Designing a nanobody against a VOC domain protein

The target is a VOC domain-containing protein from Enterocloster bolteae, and the sequence used here may be a single domain of it.

Target sequence: MKEGSGLHHVALNVPDINKKMNLFKNVFGMAVTEIDGPDECPRQVWFDGGIQLISHPEDKGCSIAHIALTSRELKNYVTASEEFGADTLPRGENWLHFPDRLVIELMCEAENRSEVKSGQ

The site spans several strands and their adjoining loops, mainly in target segments 54–66 and 85–103. The binder is a 124-residue nanobody, numbered sequentially along its chain rather than by an antibody scheme.

Starting binder: QVQLQESGGGLVQAGDSLRLSCAASGRYAGDYDMGWFRQAPGKEREFVAGIDESGRDTHYADFVKGRFTISRDNVKNTVYLQMNSLKPEDTAVYYCAAVYGYSLEYLDEEDVYWGQGTQVTVSS

In silico complex, binder last:
């Protein structure tokens, strides 16, 4: 029997990505696993444990950019989500914009050795 | 899906003004931050100005600050770029952009709905 989706990561928009990166590294002890952009001025940073930071200098505070869920039934979830008012975002059909400004990224979960898609 | 339609481009002389318009349609179009990018021949596309979904928060690239004003009519879901004191270096194709949840200024182009572009040509 198929179990439901699992949480893969939470992506946060942050106004000062260097300050927030140092917060998760130095206070909460999380390891950086990937950086997109220059090291001194990253566009995005991923941590182990499921945190992604996205540079958003226009934001006056921290906000959720999206929540990434794993699924073995990606196509079925996309179809079902349309019935709950989801629309797709430009990055792909697995990026769902729900009512109330909720964004879900659906990531294909490997049953064996398939690659897992990650949020960018 | 959001669709964007630009208008208002054209040929003008240096010192003139133009107003660009971008009408957004589609489910949830009102949730999107919107803005303008431009691309001159042989150059990469660059951010010009952005405005949030409410119409209250605006952001400008340093090179156009003070000359251009972005505004938004949320009844029509239309964003405007008032371009004053135009210079020949402002010549470019101007693209309307819409993005949800990400920075317009520091974006991945894959996260963006793009318009078709409207040509602005400023002669000396």
């Amino acid at each position: 029997m198929k179990e439901g989706s699992g949480l893969h990561h939470v992506a946060l928009n942050v106004p000062d990505i260097n300050k927030k990166m140092n917060l998760f590294k130095n206070v909460f002890g999380m390891a950086v696993t990937e950086i997109d952009g220059p090291d001194e001025c990253p566009r995005q940073v991923w941590f182990d444990g499921g945190i992604q930071l996205i540079s958003h200098p226009e934001d006056k505070g921290c906000s959720i950019a999206h929540i990434a869920l794993t699924s073995r039934e990606l196509k079925n979830y996309v179809t079902a989500s349309e019935e709950f008012g989801a629309d797709t975002l430009p990055r792909g059909e697995n990026w769902l914009h729900f009512p109330d400004r909720l964004v879900i990224e659906l990531m294909c979960e490997a049953e064996n050795r398939s690659e897992v898609k990650s949020g960018q | 899906q959001v669709q964007l339609q630009e208008s208002g481009g054209g040929l003008v002389q240096a010192g003139d003004s133009l107003r660009l318009s971008c009408a957004a349609s589609g489910r949830y179009a009102g949730d999107y931050d919107m803005g303008w990018f431009r691309q001159a021949p042989g150059k990469e596309r660059e951010f010009v100005a952005g405005i949030d979904e409410s119409g209250r928060d605006t952001h400008y690239a340093d090179f156009v600050k003070g000359r251009f004003t972005i505004s938004r009519d949320n009844v029509k879901n239309t964003v405007y770029l008032q371009m004053n004191s135009l210079k020949p270096e402002d010549t470019a194709v101007y693209y309307c952009a819409a993005v949800y949840g990400y920075s317009l200024e520091y974006l991945d182009e894959e996260d963006v709905y793009w318009g078709q572009g409207t040509q602005v040509t400023v002669s000396s």

Nothing here is measured: all structures and outcomes are computed. Each design is compared with the reference, the best design so far. The first reference is the starting binder, which has no reliable placement on the target. All swaps are in the binder.

Problem 1. What follows from Tyr32→Pro/Leu104→Ile, in CDR1 and CDR3 respectively?

Solution. The pair is predicted to impair binding. Proline removes an aromatic ring and restricts the backbone, while isoleucine moves a branch point. Neither design has a trustworthy pose, so contacts cannot explain the result.

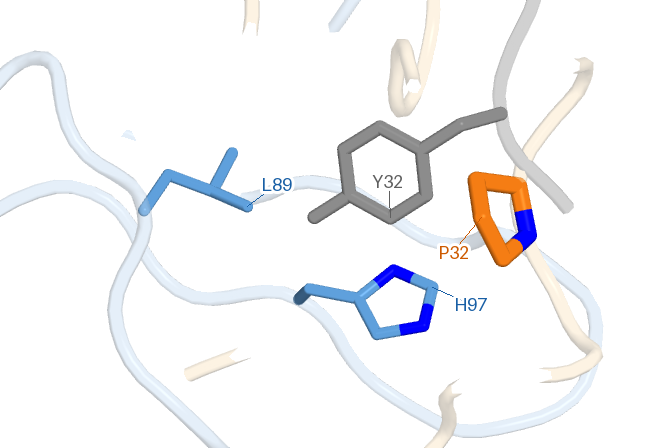
Tyr32→Pro near target Leu89 and His97, with the old side chain gray, the new one orange and target residues blue. Only one of the repeated predictions is pictured each time, with dashes for its possible hydrogen bonds; some don't hold up in repeat predictions, and the text doesn't count them.

Problem 2. How does Glu53→Gln/Tyr100→Asp, in CDR2 and CDR3, compare?

Solution. These swaps are predicted to be deleterious. One removes a negative charge and the other puts one in place of a ring, but the pose remains too uncertain to show which matters.

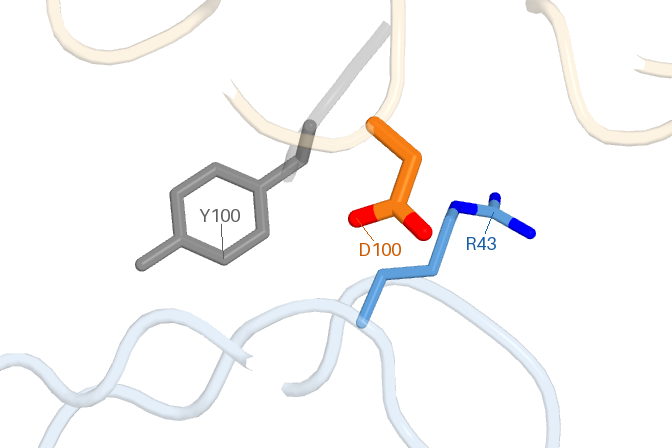
Tyr100→Asp near target Arg43, with the old binder laid onto the new pose.

Problem 3. What does Glu53→Trp do alone?

Solution. It is predicted to improve binding. A credible pose appears, with binder Trp53 lying against target Arg101. A broad indole ring can cover an arginine's flat guanidinium group and aliphatic stem, which may help seat the binder. This design becomes the reference.

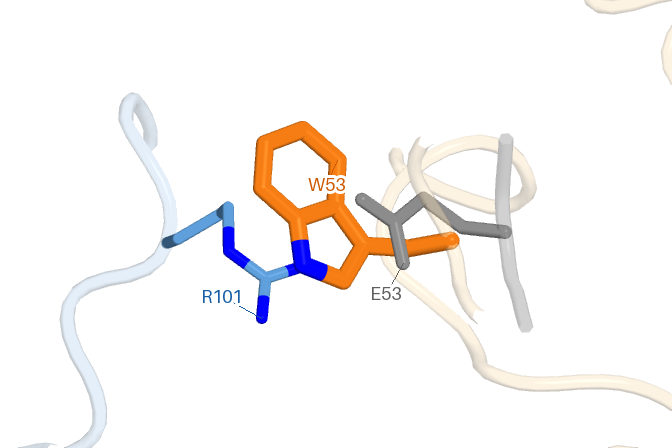
Glu53→Trp beside target Arg101.

Problem 4. What is the effect of Tyr100→Val/Glu105→Arg in CDR3?

Solution. Together they are predicted to stabilize the complex. Binder Tyr100 touches target His97, Arg101 and Val103 and hydrogen-bonds to the Arg101 backbone. Valine trades the Arg101 contacts for target Leu89, plausibly suiting this largely nonpolar patch, and binder Asp31 now bonds to that backbone. Binder Glu105 sits near the like charge of target Glu58; arginine only grazes it but probably relieves the repulsion. Binder Tyr102 loses a hydrogen bond to target Arg91. Neither swap can be credited alone, and both enter the reference.

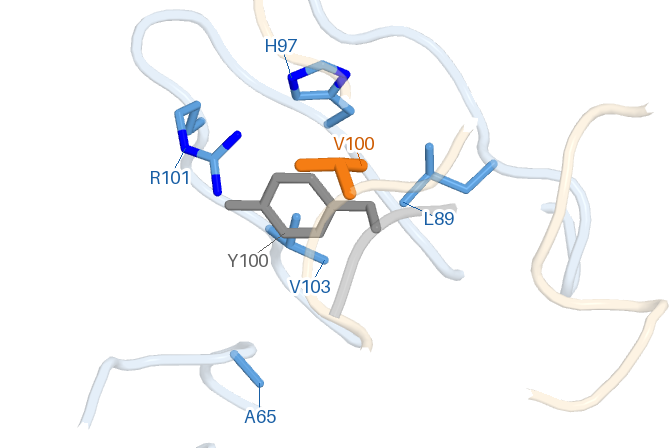
Tyr100→Val among target Ala65, Leu89, His97, Arg101 and Val103.

Problem 5. How does Tyr28→Gln/Ser103→Leu, in CDR1 and CDR3, fare?

Solution. It is predicted to impair binding severely, and the pose becomes unreliable. In the reference, binder Tyr28 rests against target Gly85, Asp87, His97 and Pro99 and hydrogen-bonds to the Gly85 backbone. Binder Ser103 touches target His56 and bonds to it through its own backbone. Glutamine may fail to replace the ring's surface, or leucine may crowd His56.

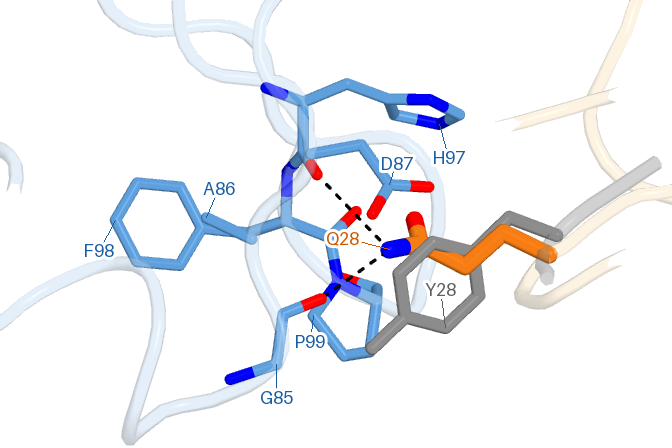
Tyr28→Gln near target Gly85, Asp87, His97 and Pro99.

Problem 6. What about Ser103→Pro alone?

Solution. This swap is predicted to be neutral. Proline loses the backbone hydrogen bond to target His56 but touches both His56 and Ile54. Binder Tyr102 gains a hydrogen bond to target Gln52 and contact with His66. The gains may offset the loss, and the reference stays.

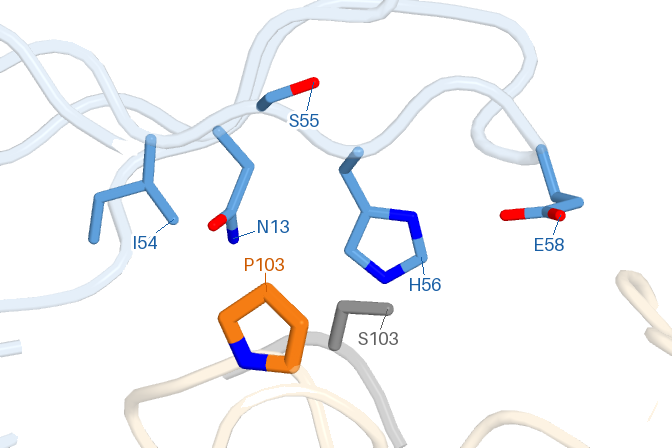
Ser103→Pro beside target Ile54 and His56.

Problem 7. What happens with Ser103→Pro/Tyr106→Asp in CDR3?

Solution. Predicted binding hardly moves. Proline makes the same trade as before. Binder Tyr106 lies on target Pro57, whereas aspartate only brushes target Arg43. Elsewhere, binder Asp57 forms a salt bridge with target Lys60, and binder Tyr102 bonds to target Arg91. The ring at 106 seems dispensable in this setting.

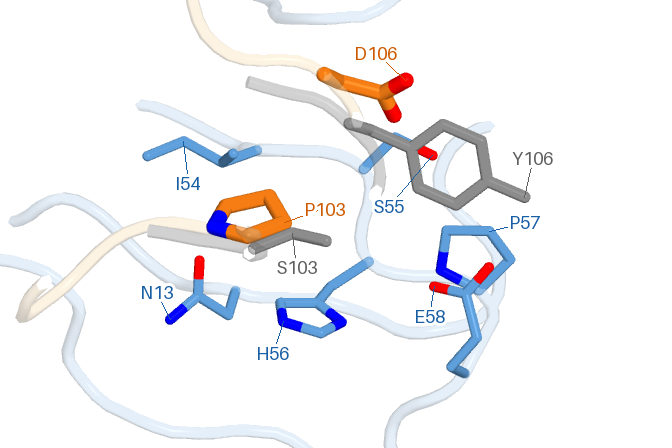
Ser103→Pro/Tyr106→Asp near target Ile54, His56 and Pro57.

Problem 8. What results from Tyr32→Val/Tyr113→His, in CDR1 and CDR3?

Solution. The pair is predicted to destabilize the complex greatly, leaving no dependable pose. In the reference, binder Tyr32 contacts target Leu89 and His97 and hydrogen-bonds to His97. Binder Tyr113 lies on target Pro90 and bonds to the Thr88 backbone. Both replacements are shorter and lack the hydroxyl, so either may fail to reach these partners.

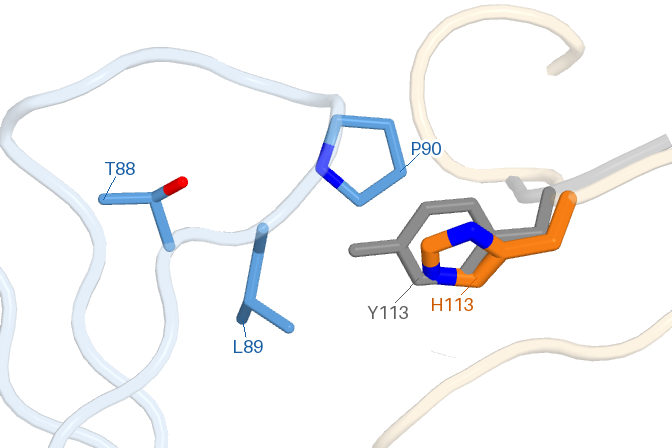
Tyr113→His near target Thr88, Leu89 and Pro90.

Problem 9. And Arg27→Tyr/Tyr113→Trp, in the same loops?

Solution. A strongly deleterious effect is predicted, again without a credible pose. In the reference, binder Arg27 touches target Gly85, bonds to the Ala86 backbone and forms a salt bridge with Asp87, which neutral tyrosine cannot do. Tryptophan at 113, like histidine, lacks the hydroxyl. Position 113 may therefore need tyrosine, though it is never changed alone.

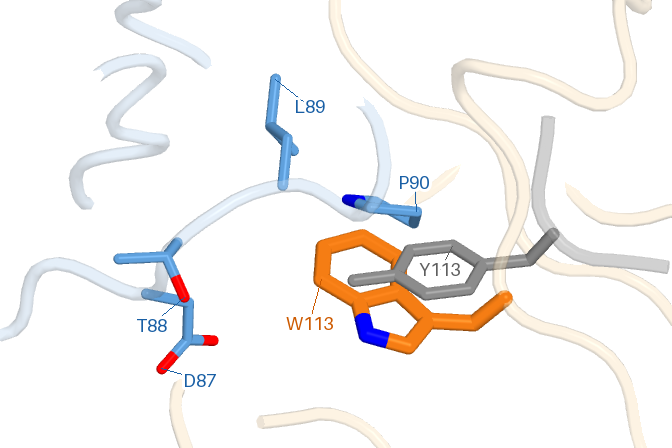
Tyr113→Trp near target Asp87, Thr88, Leu89 and Pro90.

Problem 10. What does Gly30→Ser/Ser103→Pro, in CDR1 and CDR3, do?

Solution. It is predicted to be neutral. Binder position 30 has no lasting target contact with either residue, and proline again meets target Ile54 and His56. Binder Tyr106 gains a backbone hydrogen bond to target Arg43, while binder Arg27 leaves target Gly85 and binder Asp111 loses its salt bridge with target Arg91.

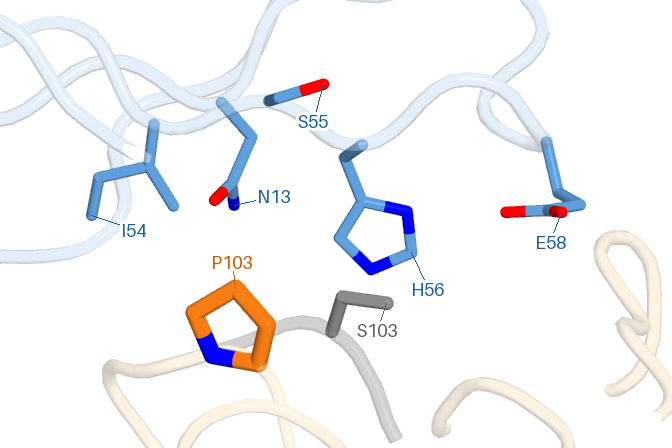
Ser103→Pro with target Ile54, His56 and Glu58.

Problem 11. How does Leu107→Trp in CDR3 compare?

Solution. Binding is predicted to stay about the same. Neither side chain holds a steady contact, so the larger ring probably adds little buried surface. Binder Glu110 gains a salt bridge with target Arg91, to no evident benefit.

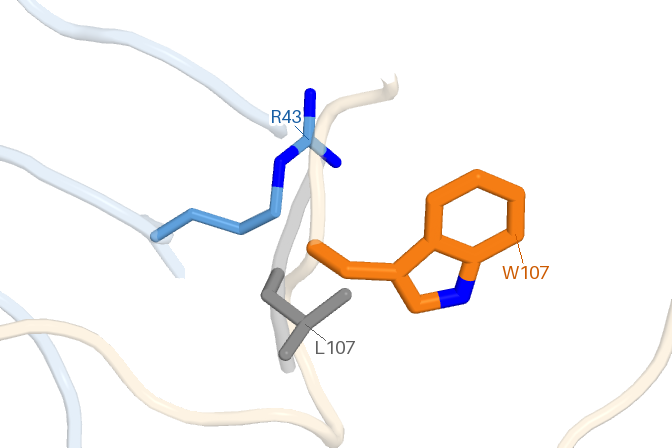
Leu107→Trp near target Arg43.

Problem 12. What is the effect of Glu110→Leu in CDR3?

Solution. The predicted effect is neutral. Glutamate only skims target Pro90 and Arg91, whereas leucine rests on Arg91 and the two backbones hydrogen-bond. Binder Gly101 also gains a backbone bond to target Asn13. The contacts do not explain why these additions bring no gain.

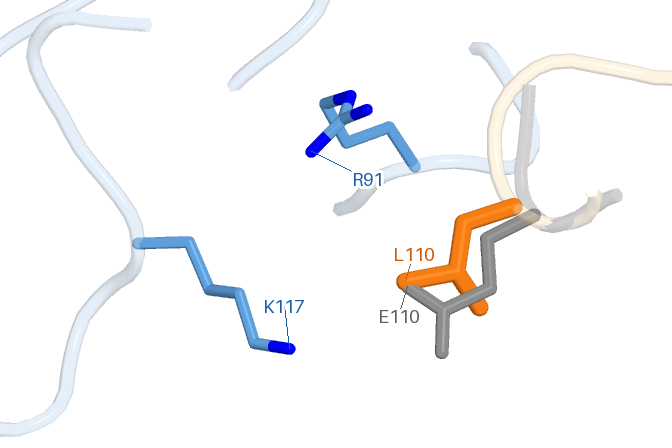
Glu110→Leu near target Arg91 and Lys117.

Problem 13. What follows from Glu109→Asp in CDR3?

Solution. Little change in binding is predicted. The swap keeps the charge and shortens a side chain that has no persistent target contact before or after.

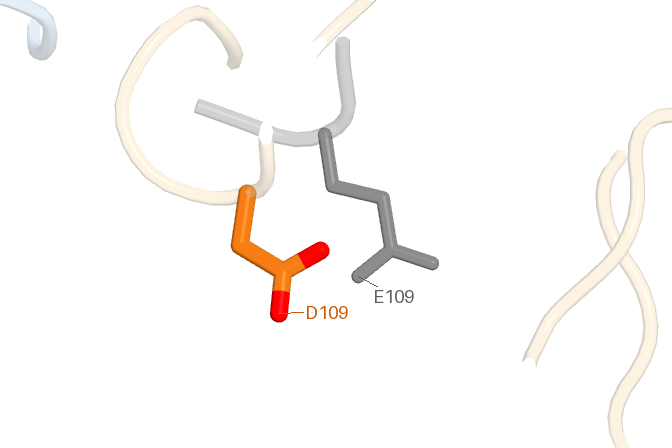
Glu109→Asp, with no target residue close enough to draw.

Problem 14. How does Gly101→Asn/Val112→Ala in CDR3 fare?

Solution. It is predicted to improve binding greatly. Binder Gly101 scarcely reaches target Asn13 and Ala65. Asparagine sits against Ala65, hydrogen-bonds to the backbones of target Ala65 and Arg101, and bonds to Asn13 through its own backbone. Position 112 only grazes target Pro90 either way.

Binder Val100 now also touches target Arg101, and binder Tyr102 touches target Ala65. Binder Arg27 trades its packing on target Gly85 and its salt bridge with Asp87 for a hydrogen bond to the Gly85 backbone. The asparagine amide, bridging separate target strands, is the likelier cause, but no design separates the swaps. Both join the reference.

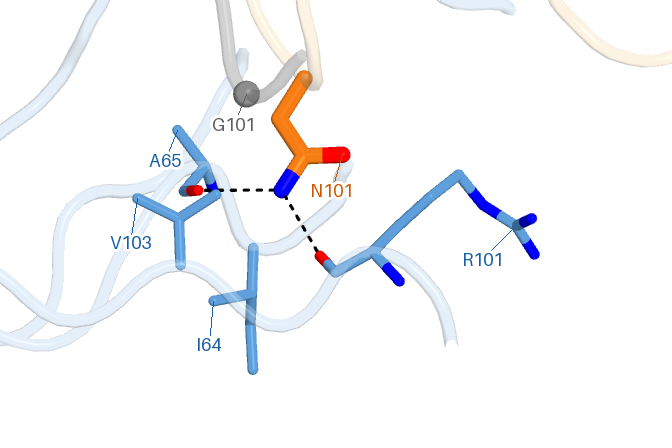
Gly101→Asn among target Ile64, Ala65, Arg101 and Val103.

Problem 15. What does Asp57→Ser in CDR2 do?

Solution. It is predicted to be neutral, and neither residue steadily contacts the target. Binder Arg27 switches from the target Gly85 backbone back to Asp87, and binder Tyr32 loses contact with target Leu89, with no clear net effect.

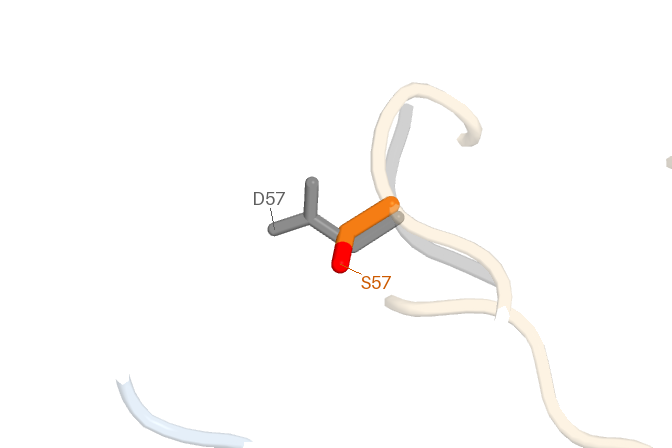
Asp57→Ser, with no target residue within drawing range.

Problem 16. And Asp52→Ser, also in CDR2?

Solution. Again, binding is predicted to be essentially unchanged. Neither residue engages the target consistently, which may explain why the charge is expendable. Binder Arg27 regains its packing on target Gly85.

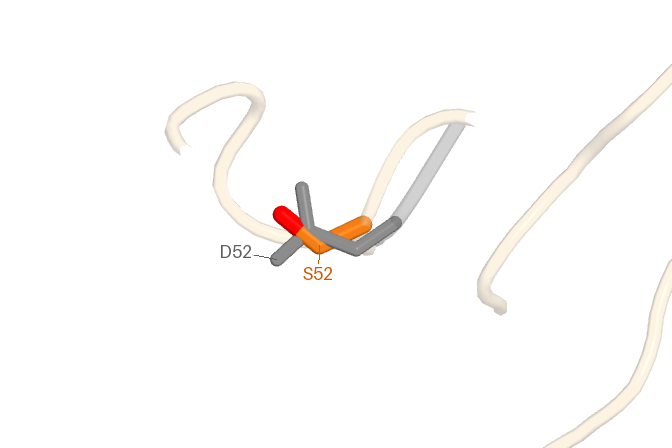
Asp52→Ser, with no target residue near enough to show.

Problem 17. What happens when Asp57→Ser/Ser103→Pro are combined?

Solution. The combination is predicted to be neutral. Binder position 57 still has no steady partner. In this reference, binder Ser103 touches target His56 and hydrogen-bonds to Glu58; proline exchanges that bond for contact with target Ile54. Binder Arg27 returns to its salt bridge with target Asp87, while binder Gln1 and Arg105 lose hydrogen bonds to target Thr88 and Glu58, respectively.

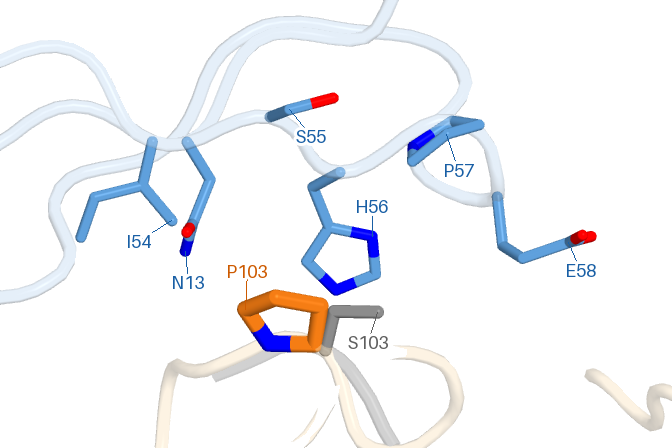
Ser103→Pro near target Ile54, His56, Pro57 and Glu58.

Problem 18. What results from Tyr102→Trp/Ser103→Pro in CDR3?

Solution. Neither a gain nor a loss in binding is predicted. Binder Tyr102 contacts target Ile54, Ala65 and His66 and hydrogen-bonds to His66. Tryptophan keeps Ile54 but otherwise meets target Gln44 and Arg91, and proline behaves as before. Binder Arg105 replaces its backbone bond to target Glu58 with a salt bridge, while binder Asp108 and Glu110 lose theirs with target Arg91. The region seems to accept either ring.

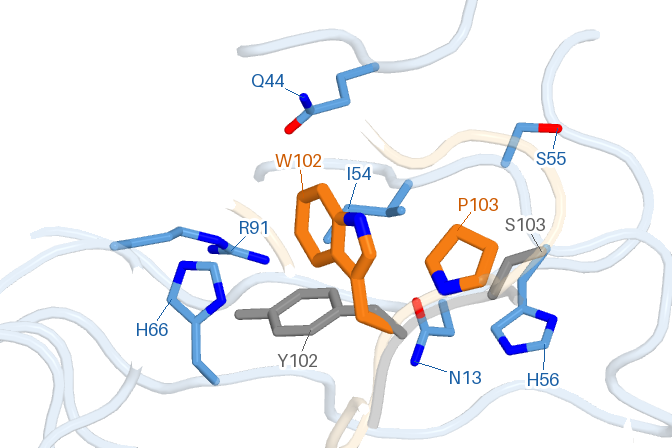
Tyr102→Trp/Ser103→Pro among target Gln44, Ile54, His56, His66 and Arg91.

The best design overall is that of Problem 14, carrying Glu53→Trp/Tyr100→Val/Gly101→Asn/Glu105→Arg/Val112→Ala. It has a confidently modelled interface and is predicted to bind far better than the start.

Final binder: QVQLQESGGGLVQAGDSLRLSCAASGRYAGDYDMGWFRQAPGKEREFVAGIDWSGRDTHYADFVKGRFTISRDNVKNTVYLQMNSLKPEDTAVYYCAAVVNYSLRYLDEEDAYWGQGTQVTVSS

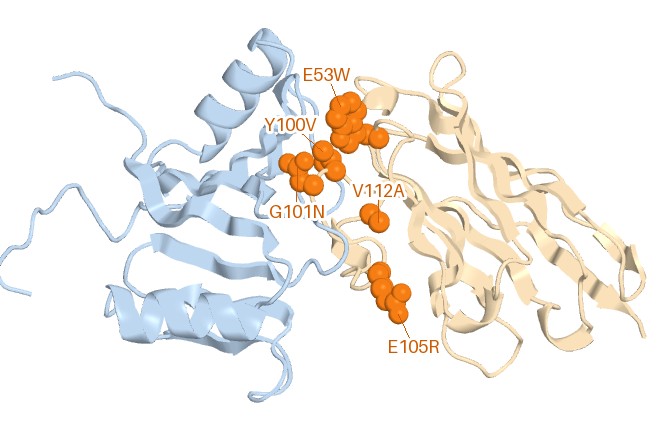
The whole final complex, with the target pale blue, the binder pale orange and side chains that differ from the start as orange spheres.

What does this target want from a binder? The predictions favor tryptophan at binder position 53 against target Arg101, the only gain traced to a single swap. In CDR3 they favor a compact nonpolar residue at 100 against target Leu89 and Val103, asparagine at 101 to bond with the target backbone, and arginine rather than an acid at 105, near target Glu58. Each of these gains comes from a paired swap.

The predictions also favor keeping binder Arg27, Tyr28, Tyr32 and Tyr113 along target residues 85–90 and His97. Replacements there are best avoided, as is leucine at binder 103, although paired swaps leave the individual costs uncertain. Binder 103 accepts serine or proline, and 102 appears to accept either tyrosine or tryptophan. Acidic binder residues 108, 110 and 111 pair with target Arg91, but these salt bridges come and go with little predicted effect. The swaps tried at binder 30, 52, 57, 107 and 109, which lack steady contacts in their references, offer no predicted gain.